A nanobody series against a DUF7336 domain-containing protein

The target was a DUF7336 domain-containing protein from Bacillota, possibly a single domain of it. The site spanned helices, strands and loops, with a mix of charged, aliphatic and aromatic side chains.

Target sequence: MKIYALYHIYDDIVEEITYKQIKRIGYFKTKEECRDIIKIFKTYVGFRDYPESCFKIFEYEVGKEYWRKEFLP

Starting nanobody (VHH): EVQLVESGGGLVQAGGSLRLSCAASGFTFSNYDMYWYRQAPGKQRVVVASIDNEGFTLYSNSVKGRFTISRDNAKNTVYLQMNSLKPEDTAVYYCARTTMLGGIIIEHWGQGTQVTVSS

Structure prediction before any mutation:
């Protein structure tokens, strides 16, 4: 079974230190559901002033979310 | 080894166009979302465009209507067509692949390609 996690992710700089700001919006059964939510959330305070590509969708397969060698630097 | 190599940057006059390319290797390119970021002098690196594995695209408001991201899965390449360039588009442009595993963001970046837009 596949599920899709919708996040909003951007880099923020506080006193010359870079922090990733990560907001988990929800989990959905399809990428299309995630895209529909993006259309709504991109108008909200806290999201609308950031590039839309800060919305990110990650696919997970139940029981197969584990390390892969392609994650190595 | 995941590798991303950007090319196509250069010096261009305002109103001009450039096409950036990013050659990808070391992973199944067609399965991954791809991103273009830019970093202007003295500023943080920010995302300007993305294309998912199905071809869905998103843009920052500052480039919408001027920039077009595309991909050619047969060539393992993502492109950024930049039209109507402005001096504020001057930056190093980076191609990126971003994934998340167990709540940890994993990013691979290219070396970047310089774009300079003169007035």

All structures and outcomes were computed, not measured, with binding inferred by scoring predicted complexes. Numbering is sequential along each chain, not by an antibody scheme. Each mutant was made from and compared with the current lead, initially the starting nanobody.

The first mutant, Tyr35 to Leu with Ile105 to Tyr, ranked lower. Tyr35 in CDR1 had rested against target Lys56, and Ile105 in CDR3 against target Ile9, Lys20 and Ile22. The mutant could not be placed reliably, so its contacts were unknown. Losing one ring or crowding in another could have been responsible.

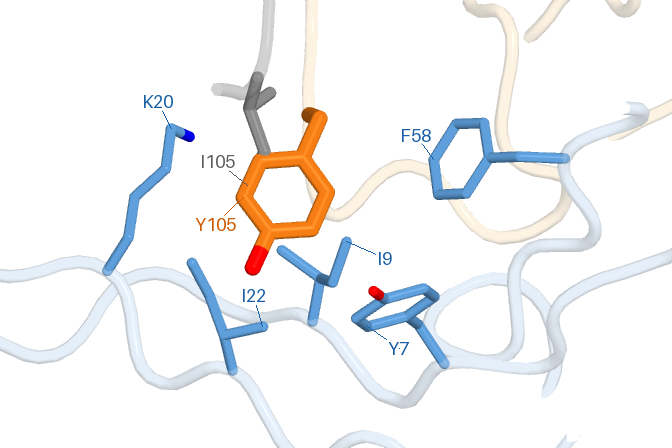
Ile105 to Tyr, overlaid on the earlier pose, with the old side chain gray, the new one orange, and target residues including Ile9, Lys20 and Ile22 blue. These views use one predicted model apiece and draw its polar contacts as dashes; the text goes by what most predictions agree on, which may be fewer bonds.

Glu54 to Gly with Arg97 to Ser scored below the current lead. Glu54 in CDR2 had formed a salt bridge with target Arg35, while Arg97 in CDR3 only grazed target Glu70 and Phe71. No dependable pose emerged. Loss of the acid was a plausible cause, although the changes were not separated.

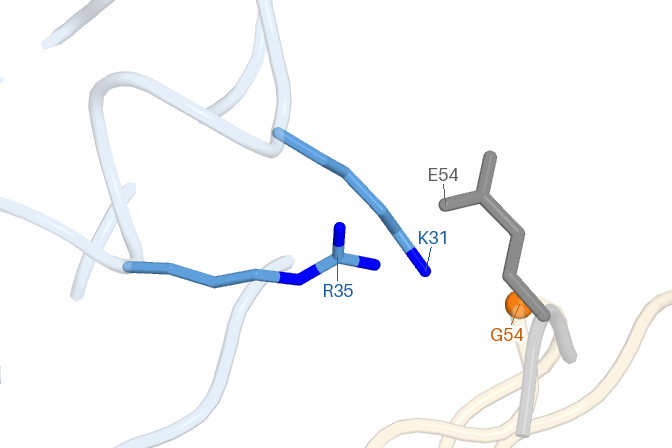
Glu54 to Gly, overlaid on the earlier pose beside target Lys31 and Arg35.

Asp33 to Tyr with Ser50 to Gln was predicted to weaken binding. Asp33 in CDR1 had made a salt bridge with target Lys31, and Ser50 in CDR2 had hydrogen-bonded to target Ser53. The new arrangement was uncertain, but the lost charge or either larger side chain may have disturbed these polar contacts.

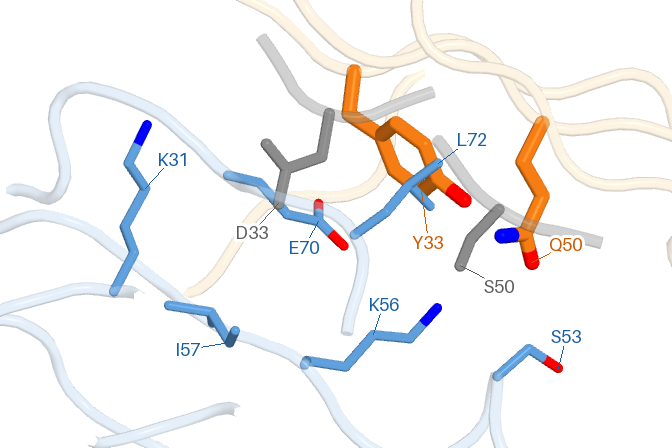
Asp33 to Tyr and Ser50 to Gln, with target Lys31, Ser53, Lys56 and Ile57.

Glu54 to Ile, made alone, was inferior by the score. Isoleucine could not replace the salt bridge to target Arg35, and the complex was no longer modelled with confidence. This suggested that a negative charge mattered at this position.

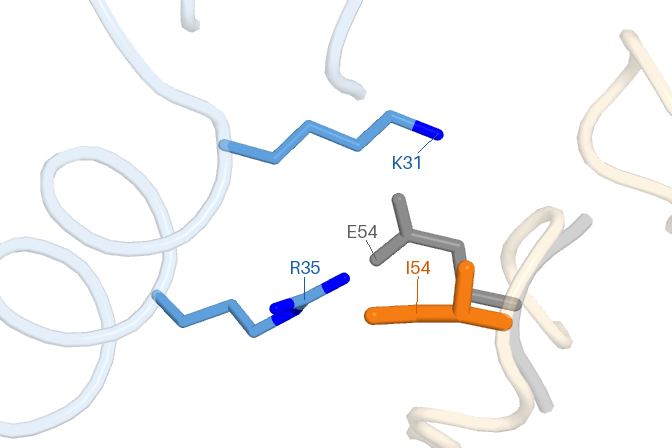
Glu54 to Ile, with target Lys31 and Arg35.

Thr28 to Arg with Ile105 to Lys ranked far lower. Thr28 in CDR1 had only skimmed target Glu70, whereas Ile105 had sat among target Ile9, Lys20 and Ile22. A lysine there would bring positive charge to a largely hydrophobic patch already holding a lysine. With paired changes and no trustworthy pose, that explanation remained an inference.

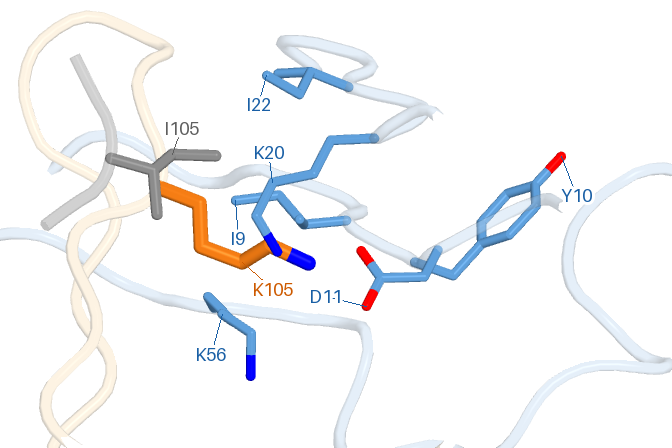
Ile105 to Lys, overlaid on the earlier pose near target Ile9, Lys20 and Ile22.

The mutant carrying Asp33 to Thr and Tyr35 to Leu was expected to be a much weaker binder. CDR1 gave up both the acid that paired with target Lys31 and the ring that lay along target Lys56. The prediction left the binding mode unresolved, and either loss could have contributed.

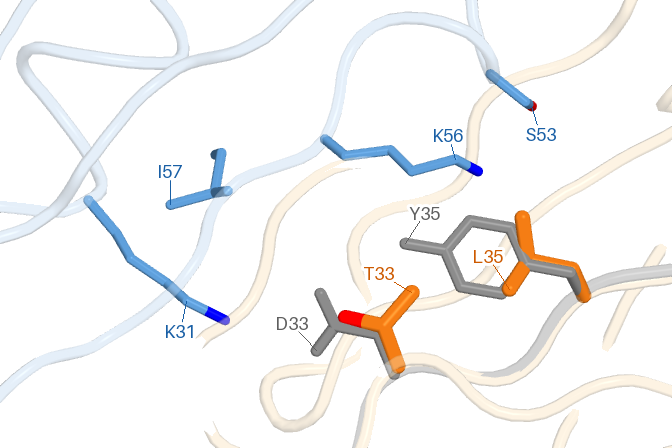
Asp33 to Thr and Tyr35 to Leu, overlaid on the earlier pose by target Lys31, Ser53 and Lys56.

Asn53 to Thr with Leu58 to Trp, both in CDR2, scored below the current lead. Asn53 had hydrogen-bonded to target Lys31. Leu58 had leaned on target Glu52 and Ser53, with a backbone hydrogen bond to the latter. Threonine may have been too short or tryptophan too bulky, but the model was too uncertain to tell.

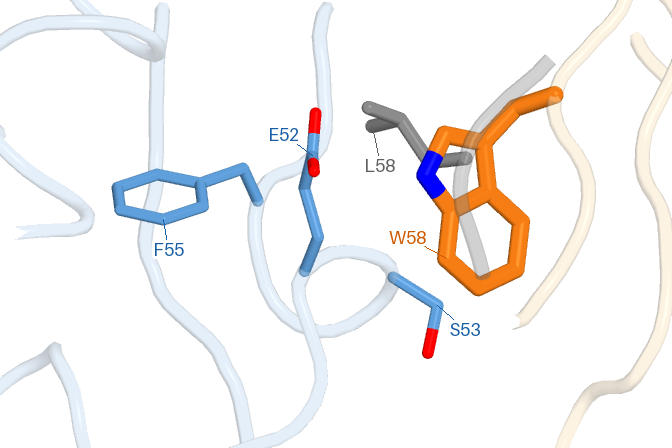
Leu58 to Trp, with target Glu52, Ser53 and Phe55.

Leu58 to Arg with Met100 to Phe ranked lower. Met100 in CDR3 had fitted against target Tyr7 and Phe58, where a rigid ring might adapt less easily. Arginine could in principle have paired with target Glu52, which Leu58 had touched, but there was no reliable pose to support this.

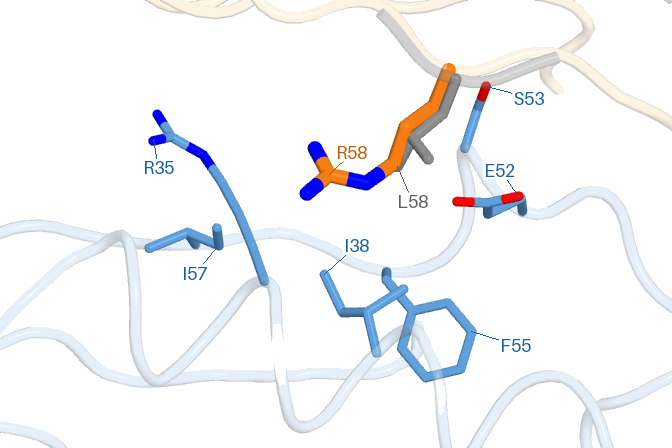
Leu58 to Arg, with target Arg35, Glu52, Ser53 and Phe55.

Thr99 to Glu with Ile105 to Leu, both in CDR3, ranked higher and became the current lead. Leu105 kept the contacts with target Ile9, Lys20 and Ile22, perhaps fitting them better with its different branching. Position 99 stayed peripheral, brushing target Phe58 and Arg68 instead of Phe58 and Phe71. Elsewhere, binder Leu101 traded target Trp67 for Arg68, and binder Tyr32 lost its hydrogen bond to target Glu70. Neither change could be credited alone.

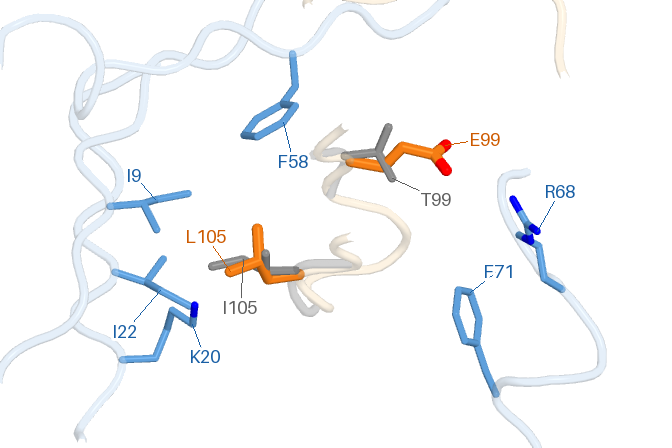
Ile105 to Leu and Thr99 to Glu, with target Ile9, Lys20, Ile22, Phe58 and Arg68.

Asp52 to Ser alone was predicted to weaken binding greatly. This CDR2 aspartate had formed salt bridges with both target Lys31 and Arg35, and without it the nanobody had no convincing placement. A small neutral hydroxyl was apparently a poor substitute for a carboxylate shared between positive charges.

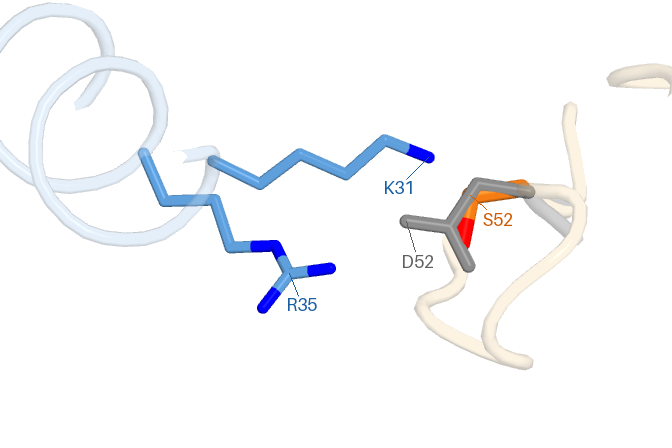
Asp52 to Ser, overlaid on the earlier pose beside target Lys31 and Arg35.

Asp52 to Gln with Leu101 to Tyr scored far below the current lead. Glutamine also removed the charge facing target Lys31 and Arg35, which might have been enough to explain the drop. Leu101 in CDR3 had nestled against target Tyr66, Arg68 and Phe71, and whether tyrosine fitted there could not be read from the doubtful pose.

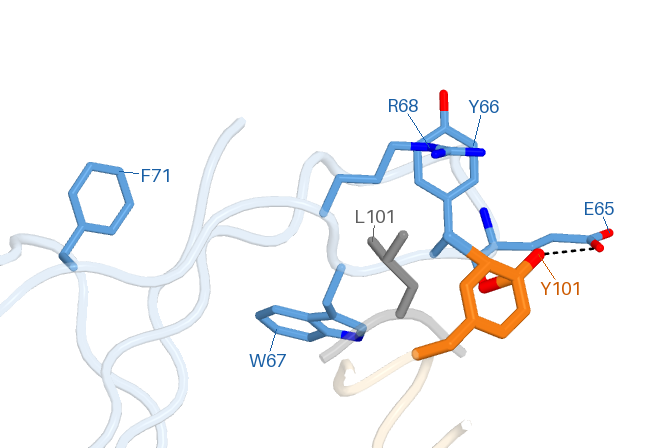
Leu101 to Tyr, with target Tyr66, Trp67, Arg68 and Phe71.

Glu54 to Asp was superior by the score and was carried forward. The shorter acid preserved the salt bridge to target Arg35, although it also lay near the like charge of target Glu32. A less flexible side chain may have held the bridge more economically, but the contacts alone did not explain the gain.

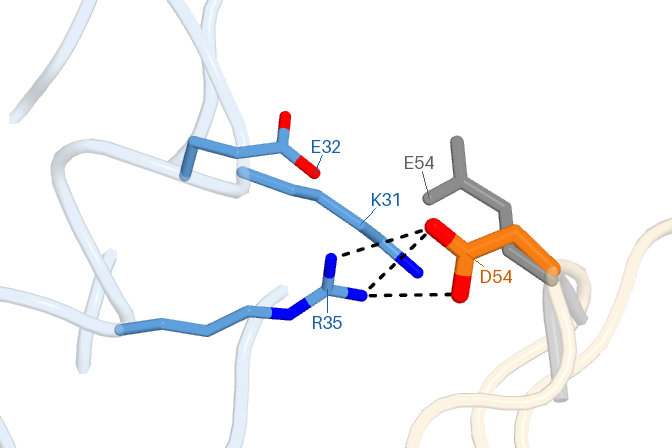
Glu54 to Asp, with target Lys31, Glu32 and Arg35.

Leu101 to Ile ranked about level with the current lead and was not kept. Isoleucine touched target Tyr66 and Phe71, as leucine did in that lead, and also reached target Arg68. The patch appeared to accept either aliphatic shape.

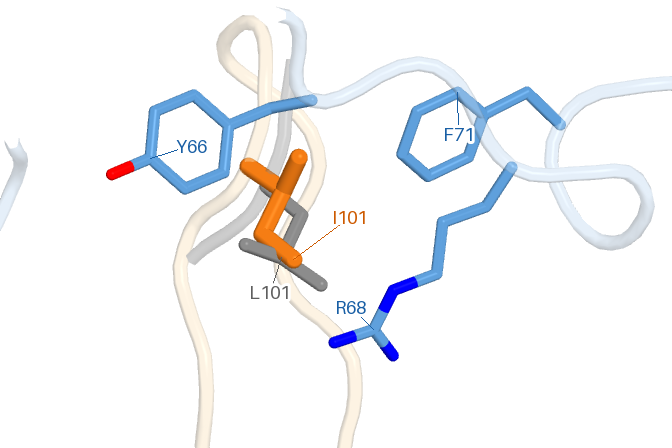
Leu101 to Ile, with target Tyr66, Arg68 and Phe71.

With Phe56 to Tyr and Thr98 to Ile, the nanobody was expected to be a stronger binder, and it became the current lead. In CDR2, Tyr56 lay against target Arg35 as phenylalanine had. In CDR3, Ile98 retained contact with target Lys56 and Phe58. A more hydrophobic side chain plausibly suited that lysine stem and aromatic ring, though the benefit could have come from either change.

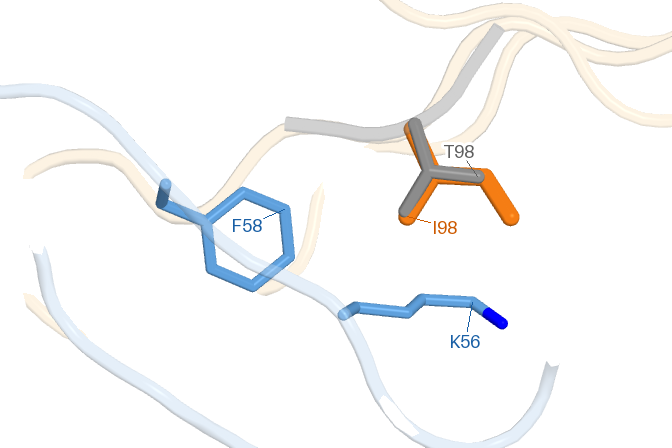
Thr98 to Ile, with target Lys56 and Phe58.

Asp52 to Glu with Gly102 to Asn ranked far lower. Binder Glu52 still bridged target Lys31 and Arg35. In CDR3, Gly102 had only brushed target Tyr66, Trp67 and Phe71, whereas Asn102 pressed against Tyr66 and Phe71 and hydrogen-bonded to the Tyr66 backbone. Target Arg68 gained a salt bridge with binder Glu99 but also came near the like charge of binder Arg97. These mostly favorable contacts did not account for so large a drop. Strain from the longer acid or from replacing a flexible glycine was possible.

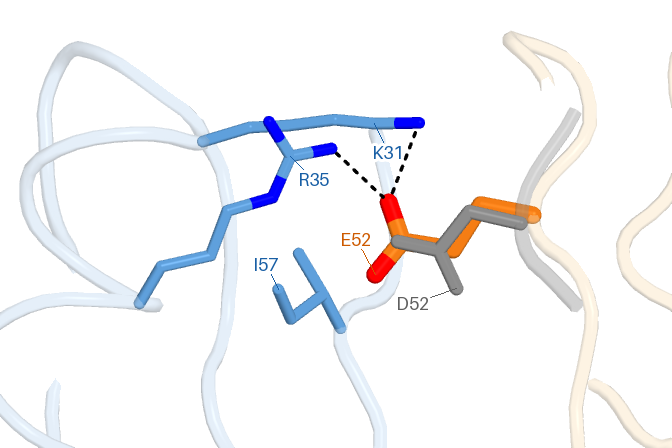
Asp52 to Glu, with target Lys31, Arg35 and Ile57.

Asp52 to Glu with Leu101 to Ile was inferior by the score. Both positions kept their partners, but binder Asp33 lost its salt bridge to target Lys31, and binder Ile98 lost contact with target Phe58. Binder Met100 reached target Ile22, and target Arg68 again paired with binder Glu99 while lying near binder Arg97. Since Leu101 to Ile had been neutral in an earlier lead, the longer acid was the likelier cause, perhaps by shifting its neighbors.

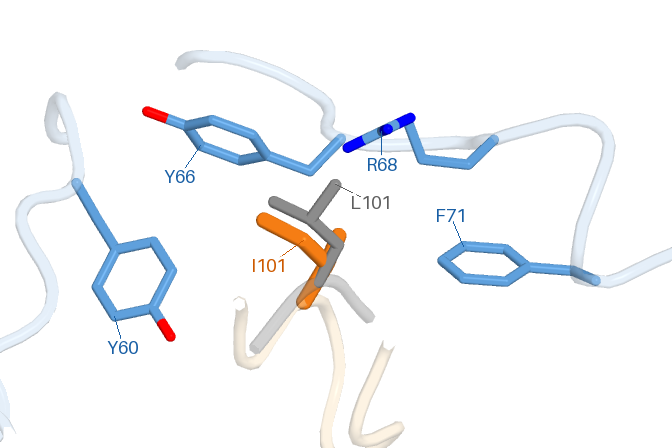
Leu101 to Ile, with target Tyr60, Tyr66, Arg68 and Phe71.

Asp33 to Val with Asp54 to Gln scored far below the current lead. The changes removed the acids that had paired with target Lys31 and Arg35, respectively, and no credible pose remained. Any relief of repulsion from target Glu32 was apparently outweighed.

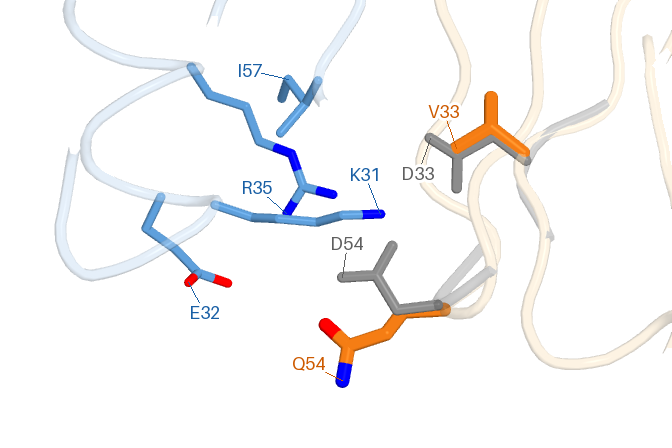
Asp54 to Gln and Asp33 to Val, overlaid on the earlier pose by target Lys31, Glu32 and Arg35.

The best design overall carried Glu54 to Asp, Phe56 to Tyr, Thr98 to Ile, Thr99 to Glu and Ile105 to Leu. It ranked far higher than the start, and its interface was predicted with moderate confidence.

Final sequence: EVQLVESGGGLVQAGGSLRLSCAASGFTFSNYDMYWYRQAPGKQRVVVASIDNDGYTLYSNSVKGRFTISRDNAKNTVYLQMNSLKPEDTAVYYCARIEMLGGILIEHWGQGTQVTVSS

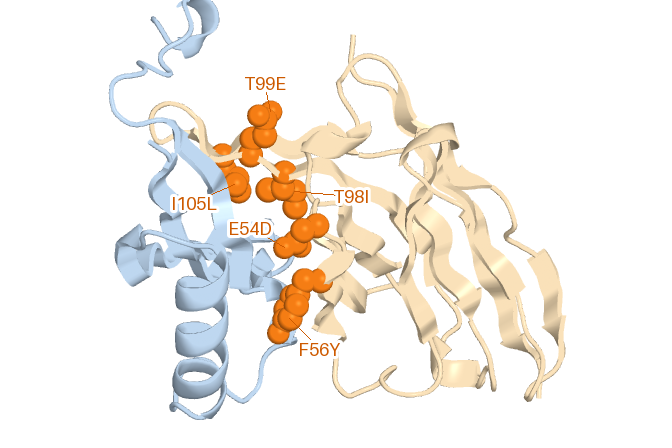
The whole final complex, with the target pale blue, the binder pale orange, and side chains that differ from the start as orange spheres.

Against this target, the predictions favored an acidic cluster at binder positions 33, 52 and 54, facing target Lys31 and Arg35. Aspartate did best at each, with single changes supporting that choice at 52 and 54 and only paired changes at 33. The best model also placed hydrophobic CDR3 residues across the target's strands and aromatic patch: Ile98 on target Lys56 and Phe58, Met100 on target Tyr7 and Phe58, Leu105 on target Ile9, Lys20 and Ile22, and Leu101, where isoleucine was tolerated, on target Tyr66 and Phe71. Binder Tyr35 and Tyr56 laid rings against target Lys56 and Arg35, while binder Ser50 and Leu58 held target Ser53.

The predictions argued most clearly against neutralizing the acidic cluster, and probably against lengthening Asp52. On the less certain evidence of paired changes, they also disfavored leucine at binder position 35, larger side chains at 50 and 58, and lysine or tyrosine at 105.